# Nanobody Recognition of a Helical Surface on a NifU-Family Protein

The target is a bacterial protein from the family "nitrogen fixation protein NifU and related proteins"; the sequence may be one domain of it.

Target sequence: MIDDLRELYQEVILDHGKNPRNFRHPDDANREAKGENPMCGDRFMVYLTLKDGVVDDVAFQGRGCAISTASASMMTELVHGKTAEEAETLFHAFHELCTQDEPDIPEGVDDETMEKLMVMSGVRQFPVRVKCATLAWHAMNAALHGEATASSDQY

Starting nanobody, numbered sequentially along the chain: QVQLVESGGGSVQAGGSLRLSCAASGYNFRLLVMGWFRQAPGKEREGVAALIVLIKRAYYADSVKGRFTVSLDNAKNTVYLQMNSLKPEDTALYYCAAHPIGAALLLNSEPDYYWGQGTQVTVSA

A model of the two together, with the target as the first chain:
């Protein structure tokens, strides 16, 4: 039971790193932001299509380590179809899970979404890797606010 | 390092109930996945139930669904296994086990499960 869940998540993480979802440049994005991590050289562009305050499409391109690529890939699946406010809430929840001893977990996030965030938050045990896991999320949040760049270095 | 202390085992007649407890220390309790395993004589250890503490999501082996329930007390850093409608086949040494959330990202060979000492449950016919 416990062993089975861990092995399943390892396979999911490896798959998202090797076969990233939504790894493309969409034709109709109306928000975009660049994320850079100067410590490891990861660089991503995150593209959003916001329609009536909803993330109608989300994609990314760039270069990163397996952890940052897997995190970006999973992020695109988690925020698709969410309102901008919900997407920002997921970003803050993930950041809290990665950085805080007492994470402030929002109500209303479904259990499957929370499980995926918690899997990626295992990077909390390696502070250098937190920057890798959060880079695409910072770029997504910058794009939500109309900002052109983000860096996980700030956090 | 996570330390786990089980209690609550004992003997009961078939159809009876017992409640096991597992208190955790040495790690942030809310960030653990905790679970219960059991091992009967001559058999391999098997998973019984698991709980993701942060979101209170529980999972059960098919053999115990509807009879066993996991719950928690955050103030005491404790998970409970309520075992109802016990059968002689439930006789085993029961272990509490835990690992941190996100252990799947540990790329070294060592996401350690932390184990309690075990508590005996005996169900007589």
């Amino acid at each position: 039971m416990i062993d089975d869940l861990r092995e399943l998540y390892q396979e999911v993480i490896l798959d998202h790193g090797k076969n990233p979802r939504n790894f493309r440049h969409p034709d109709d994005a109306n928000r975009e932001a660049k994320g850079e991590n100067p410590m490891c050289g990861d660089r991503f562009m995150v593209y959003l299509t916001l329609k009536d305050g909803v993330v109608d499409d989300v994609a990314f391109q760039g270069r990163g380590c397996a952890i940052s690529t897997a995190s970006a890939s999973m992020m695109t699946e988690l925020v698709h179809g969410k309102t901008a406010e919900e997407a920002e809430t997921l970003f803050h929840a993930f950041h809290e899970l990665c950085t805080q001893d007492e994470p402030d977990i929002p109500e209303g996030v479904d259990d499957e979404t929370m499980e995926k965030l918690m899997v990626m938050s295992g990077v909390r045990q390696f502070p250098v890797r937190v920057k890798c896991a959060t880079l695409a999320w910072h770029a997504m949040n910058a794009a939500l606010h109309g900002e052109a760049t983000a860096s996980s270095d700030q956090y | 390092q996570v330390q786990l202390v089980e209690s609550g085992g004992g003997s009961v007649q078939a159809g009876g109930s017992l409640r096991l407890s597992c208190a955790a220390s040495g790690y942030n309790f809310r960030l653990l996945v905790m679970g219960w395993f059991r091992q009967a004589p001559g058999k391999e250890r098997e998973g019984v139930a698991a709980l993701i503490v942060l979101i209170k999501r529980a999972y059960y082996a098919d053999s115990v669904k509807g009879r066993f329930t996991v719950s928690l007390d955050n103030a005491k850093n404790t998970v409970y296994l309520q075992m109802n409608s016990l059968k002689p086949e439930d006789t085993a040494l029961y272990y509490c086990a835990a690992h941190p959330i996100g252990a799947a990202l540990l790329l070294n060979s060592e996401p350690d499960y932390y184990w309690g000492q075990g508590t005996q449950v005996t169900v007589s016919a």

No binding was measured for anything described here: the structures and the effects of every mutation alike are computed predictions.

## The end of CDR3 beside Ile2, Asp3 and Arg6

The first variant carried Y113T, near the end of the binder's CDR3. In the starting design, which served as the current lead, Tyr113 lay against target residues Ile2, Asp3 and Arg6. It also formed hydrogen bonds to both Asp3 and Arg6, including one to the Asp3 backbone. What Y113T did to predicted binding was leave it about as it was, and the lead stayed unchanged. Thr113 made no steady contact with the target, and the modelled pose shifted. Binder Tyr27 gained a hydrogen bond to the Asp101 backbone and touched Glu102, while Asn28 lost its own bond to Asp101. These new CDR1 contacts may have offset the loss of the tyrosine.

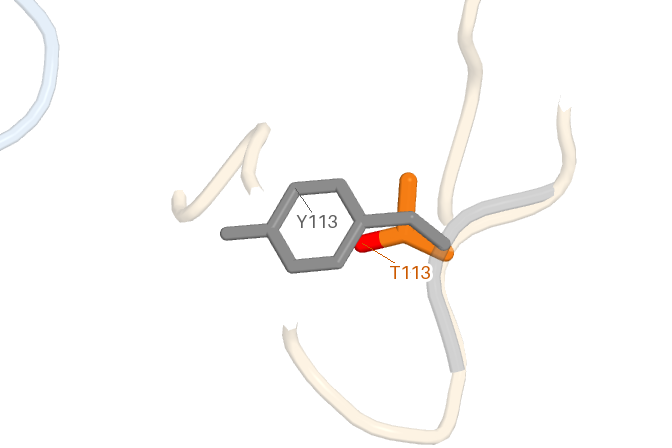
Y113T, with the old side chain in gray and the new one in orange, the old binder laid onto the new pose; no target residue, which would be blue, is close enough to be drawn. Here and below, any dashes link polar atoms that lie close in one sampled model; the discussion ignores those that don't recur across predictions.

The next variant joined V33I + Y113Q. Val33, in CDR1, only grazed target Ile2, while Tyr113 had the contacts with Ile2, Asp3 and Arg6 already described. With V33I + Y113Q introduced, what the prediction showed was looser binding, and neither mutation was kept. The model could not place this variant with confidence, so its contacts cannot be read. Glutamine lacks tyrosine's aromatic ring, which may have mattered beside Ile2, but the effect cannot be divided between the two mutations.

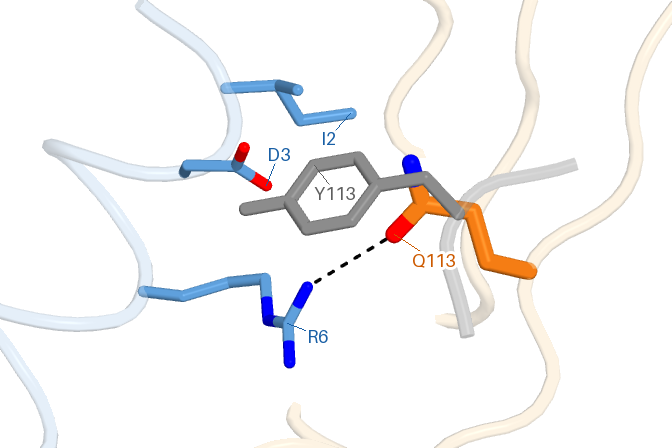
Y113Q beside target residues Ile2, Asp3 and Arg6.

## The hydrophobic reach of CDR3

L105W changed a CDR3 leucine that sat among target residues Ile13, Val119, Met120, Gly122 and Val123, a largely nonpolar group. L105W was predicted to be unfavorable for binding, and the lead kept Leu105. No reliable pose came out of the model, so the new contacts are unknown. Tryptophan is much larger than leucine, and the site may not have had room for it.

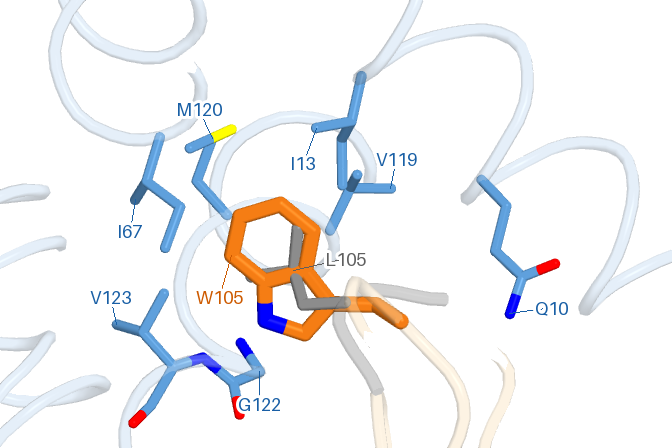
L105W beside target residues Gln10, Ile13, Ile67, Val119, Met120, Gly122 and Val123.

The following variant combined L106F + Y113L. Leu106, the next residue along CDR3, rested on target Phe126 alone; Tyr113 still had its contacts with Ile2, Asp3 and Arg6. What L106F + Y113L produced, where the target was concerned, was much tighter predicted binding, and both mutations passed into the current lead. Phe106 now met Ile67, Gly122, Val123 and Phe126, whereas Leu113 kept only Ile2. Elsewhere, Tyr27 reached Gln125, Leu54 reached Met114 and Ile101 reached Tyr9, while Ile52 lost Met118 and Tyr59 lost its hydrogen bond to Glu115. The larger aromatic side chain at 106 probably covered more nonpolar surface, though this variant alone cannot separate its share from that of Y113L.

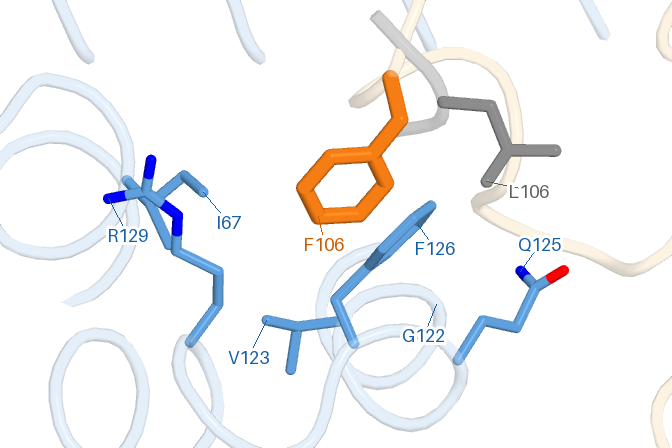
L106F beside target residues Ile67, Gly122, Val123, Gln125, Phe126 and Arg129.

## The start of CDR3 near Ile2

H99Y replaced a histidine that, in the current lead, touched target Ile2 and Arg6. What H99Y did to binding, by prediction, was strengthen it, and Tyr99 joined the lead. The new side chain met the same two residues. Around it, Ala104 gained Tyr9 and Leu105 gained Gly122 and Val123, while Tyr27 lost Gln125, Leu54 lost Met114 and Phe106 lost Ile67. Tyrosine's larger aromatic ring may have covered Ile2 more fully, but the contacts alone do not settle the matter.

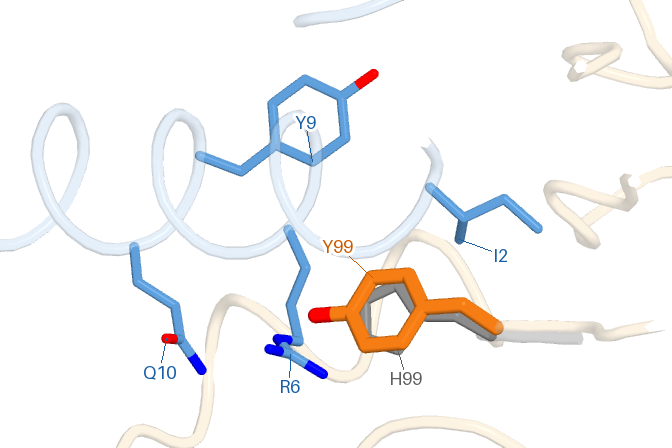
H99Y beside target residues Ile2, Arg6, Tyr9 and Gln10.

A97Y lay two positions earlier, where Ala97 made only marginal contact with target Ile2. With A97Y introduced, what the model predicted was far looser binding, and the lead kept its alanine. Tyr97 found no steady contact of its own. Tyr59 moved onto Ile2, but Val33 and Phe37 both lost that residue, and Ala50 lost Met1. A plausible reading is that the bulky ring crowded the small space alanine had occupied and pushed its neighbours off the target.

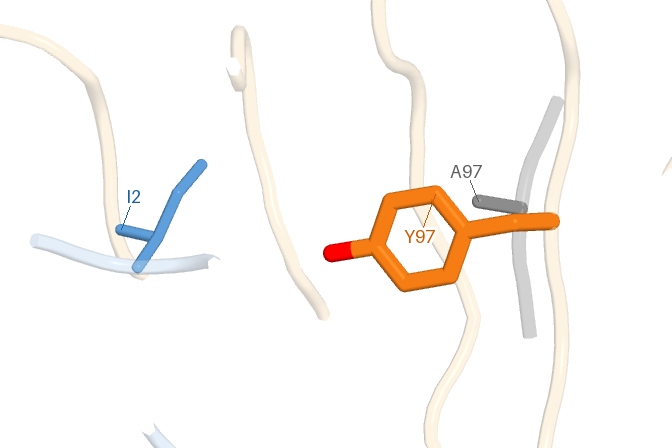
A97Y beside target residue Ile2.

## From the CDR3 loop to the CDR2 edge

L107P altered a CDR3 leucine in contact with target Gln10 and Leu14. L107P was predicted to be favorable for binding, and Pro107 entered the current lead. The proline still touched Gln10 but no longer Leu14. Phe106 regained Ile67 and gave up Gly122, while binder Asp112 lost its salt bridge with Arg6. This balance of contacts does not explain the gain.

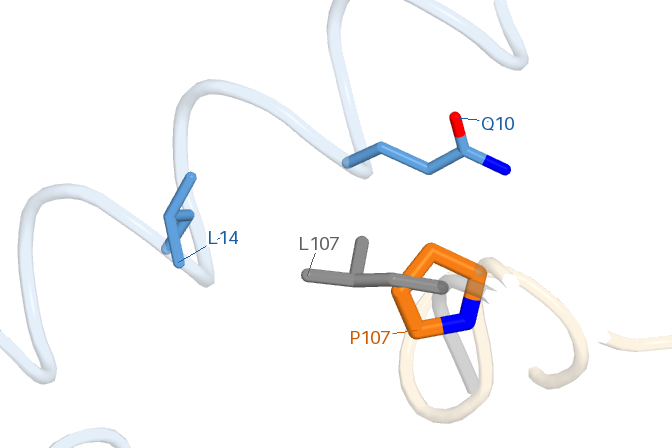
L107P beside target residues Gln10 and Leu14.

R57N moved to CDR2, where Arg57 lay against target Asp111 and formed a salt bridge with it. What R57N produced, where the target was concerned, was essentially unaltered predicted binding, and the lead retained Arg57. Asn57 still touched Asp111, but, being uncharged, it could not form the salt bridge. That charge pair therefore seems to have contributed little in the model.

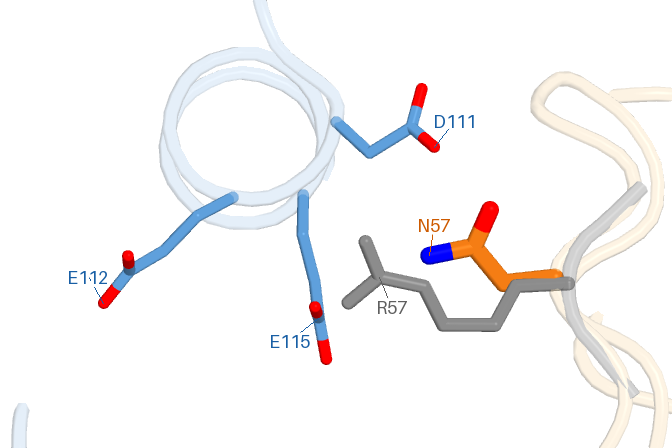
R57N beside target residues Asp111, Glu112 and Glu115.

## CDR3 between Ile2 and Tyr9

Y99E returned to the residue touching target Ile2 and Arg6. What Y99E did to binding, by prediction, was weaken it severely, and the mutation was dropped. Glu99 kept Ile2 and formed a salt bridge with Arg6, and Ala104 also gained Arg6. Leu31 exchanged Arg124 for Pro103, Arg57 lost its salt bridge with Asp111, and Ile101 lost Val119. A likely reason is that a charged side chain suited nonpolar Ile2 poorly, a cost the new salt bridge did not repay.

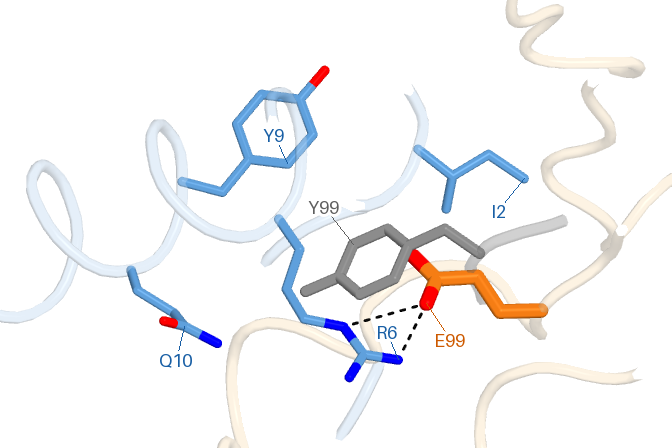
Y99E beside target residues Ile2, Arg6, Tyr9 and Gln10.

A104T enlarged a small CDR3 residue resting on target Tyr9 and Gln10. With A104T introduced, what the prediction showed was looser binding, and Ala104 stayed in the lead. Thr104 kept both contacts and added Val119, so contact was not what it lacked. The extra size may have been poorly accommodated at this close approach.

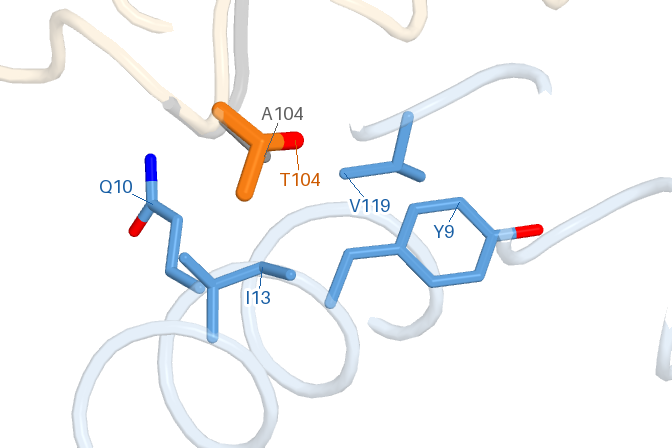
A104T beside target residues Tyr9, Gln10, Ile13 and Val119.

The next variant paired A104L + L113I. Ala104 still touched Tyr9 and Gln10, and Leu113 touched Ile2. A104L + L113I was predicted to be strongly unfavorable for binding, and neither mutation was carried forward. Leu104 reached Arg6, Tyr9, Gln10 and Val119, while Ile113 left Ile2 for Asp3 and Arg6. Ile55 gained Glu115, Tyr59 a hydrogen bond to Glu115, and Tyr99 one to the Arg6 backbone. Against that, Arg30 lost its bond to the Pro103 backbone, Arg57 its salt bridge with Asp111, and Ile101 its contact with Tyr9. Bulk at 104 may again have been the difficulty, but the pair did not isolate it.

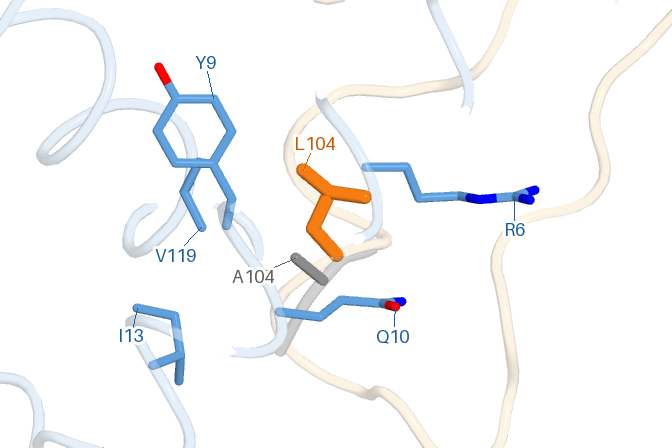
A104L beside target residues Arg6, Tyr9, Gln10, Ile13 and Val119.

## CDR1 and its neighbours

G35M gave a side chain to a CDR1 glycine that only brushed target Ile2. What G35M produced, where the target was concerned, was weaker predicted binding, and the lead kept Gly35. Met35 made no better contact than glycine had. The Gly47 backbone gained a hydrogen bond to Asp3, and Tyr59 gained one to Glu115. Ala50 traded Met1 for Ile2, Val33 lost Ile2, and Arg57 no longer lay against Asp111. The added bulk probably disturbed the neighbours without earning a firm contact itself.

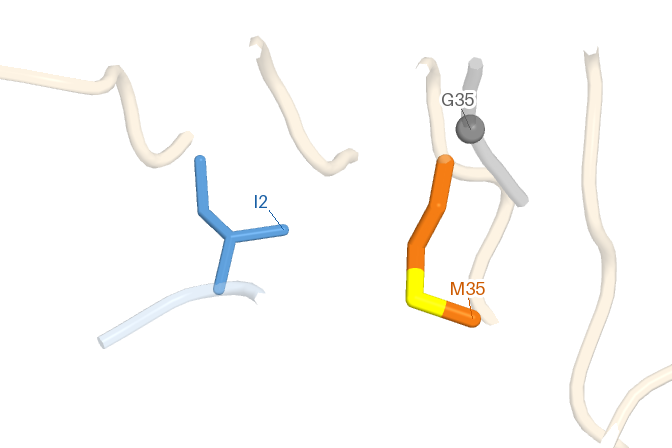
G35M beside target residue Ile2.

G35I + L113Q altered that glycine again, together with Leu113, which rested on target Ile2. What G35I + L113Q did to binding, by prediction, was weaken it, and the lead was unchanged. Ile35 still only brushed Ile2, and Gln113 made slight contact with Arg6 instead of Ile2. Tyr59 gained a hydrogen bond to Glu115 and Tyr99 one to the Arg6 backbone, but Val33 lost Ile2, Ala50 lost Met1 and Arg57 drew away from Asp111. Bulk at 35 and a polar side chain at 113 could each have contributed; their shares are unknown.

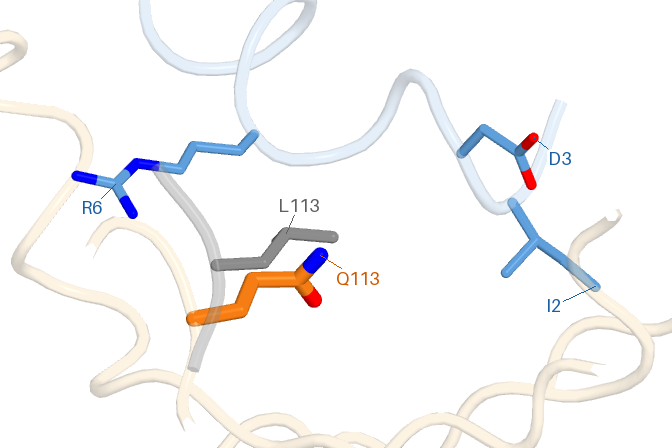
L113Q beside target residues Ile2, Asp3 and Arg6.

N28H + I101V touched two loops at once. Asn28, in CDR1, made a hydrogen bond to the backbone of target Asp101; Ile101, in CDR3, lay against Tyr9, Met118 and Val119. With N28H + I101V introduced, what the model predicted was looser binding, and both original residues stayed. His28 rested on Asp101 without the hydrogen bond, while Val101 kept all three contacts. The lost bond and valine's smaller size are both possible causes, and the variant cannot choose between them.

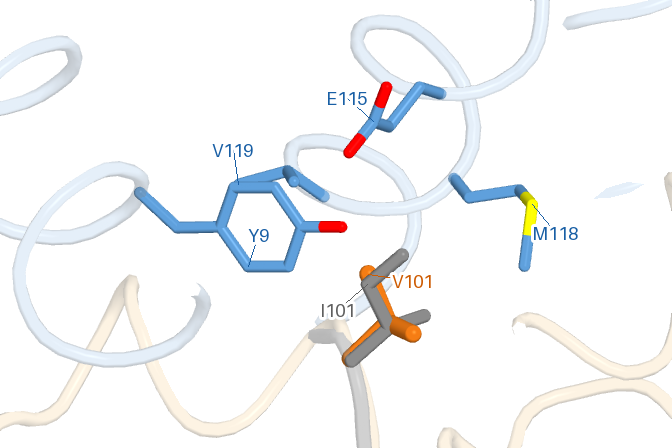
I101V beside target residues Tyr9, Glu115, Met118 and Val119.

## The surfaces around Phe126 and Tyr9

F106L replaced the CDR3 phenylalanine that lay against target Ile67 and Phe126. F106L was predicted to be unfavorable for binding, and Phe106 remained in the lead. Leu106 kept Phe126 and gained Arg129 but lost Ile67. A smaller side chain without an aromatic ring probably covered this nonpolar patch less well.

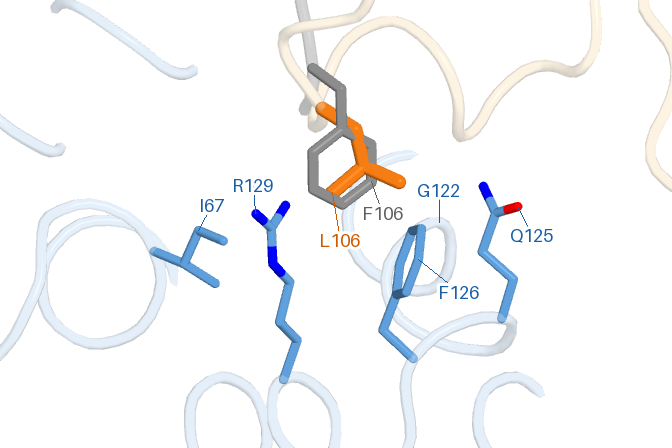
F106L beside target residues Ile67, Gly122, Gln125, Phe126 and Arg129.

A104L was then modelled alone, again replacing the alanine on target Tyr9 and Gln10. What A104L produced, where the target was concerned, was much weaker predicted binding, and the mutation was not adopted. Leu104 touched Arg6, Tyr9, Gln10 and Val119. Ala50 gained Ile2 and Tyr59 a hydrogen bond to Glu115, while Ile101 lost Tyr9. Size is the likeliest fault, since leucine is nonpolar like alanine but considerably larger.

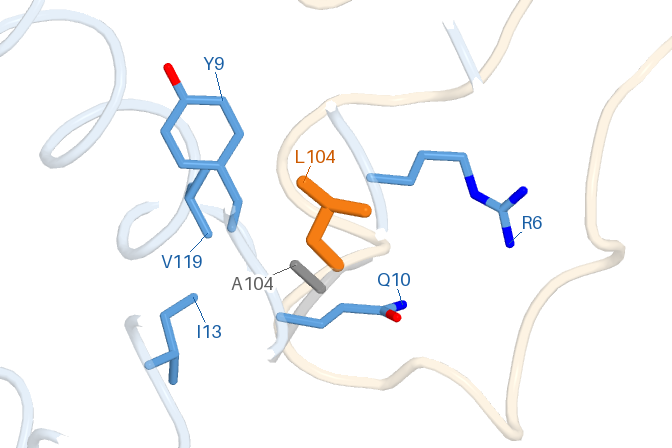
A104L beside target residues Arg6, Tyr9, Gln10, Ile13 and Val119.

## The assembled interface

The best design overall was the lead left standing after this last variant: the starting nanobody with L106F + Y113L + H99Y + L107P. Its predicted binding was far better than that of the start, and its modelled interface was a confident one.

Final nanobody sequence: QVQLVESGGGSVQAGGSLRLSCAASGYNFRLLVMGWFRQAPGKEREGVAALIVLIKRAYYADSVKGRFTVSLDNAKNTVYLQMNSLKPEDTALYYCAAYPIGAALFPNSEPDLYWGQGTQVTVSA

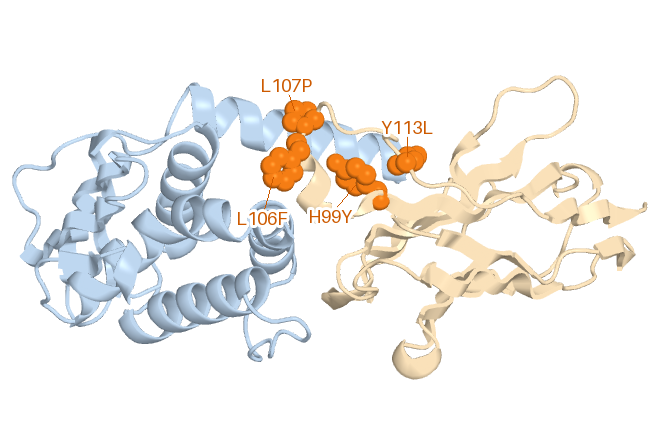
The whole final complex, with the target in pale blue, the binder in pale orange and the side chains that differ from the start as orange spheres.

## What this target wants from a binder

The predictions favor a CDR3 that presents nonpolar and aromatic side chains to the target's helices. Position 106 wanted phenylalanine against Ile67 and Phe126, and reverting it to leucine alone cost predicted binding. Position 99 favored tyrosine over histidine beside Ile2 and Arg6, and glutamate there was heavily penalized despite its salt bridge. Leucine at 105 was better than tryptophan, and proline at 107 better than leucine, for reasons the contacts leave open.

Small residues mattered as much. Position 104 wanted alanine against Tyr9 and Gln10: threonine was worse and leucine far worse, although both made more contacts. Ala97 did not tolerate tyrosine, and Gly35 did not tolerate methionine.

Other lessons are less certain. Leucine at 113 arrived together with Phe106, and its replacements by isoleucine and glutamine were tested only alongside other mutations. The same caution applies to Asn28 and Ile101, which were changed together. Arg57 appeared replaceable by asparagine. Overall, the predictions advise against charge beside Ile2 and against added bulk where the binder comes close with a small residue; more contacts did not reliably mean better predicted binding.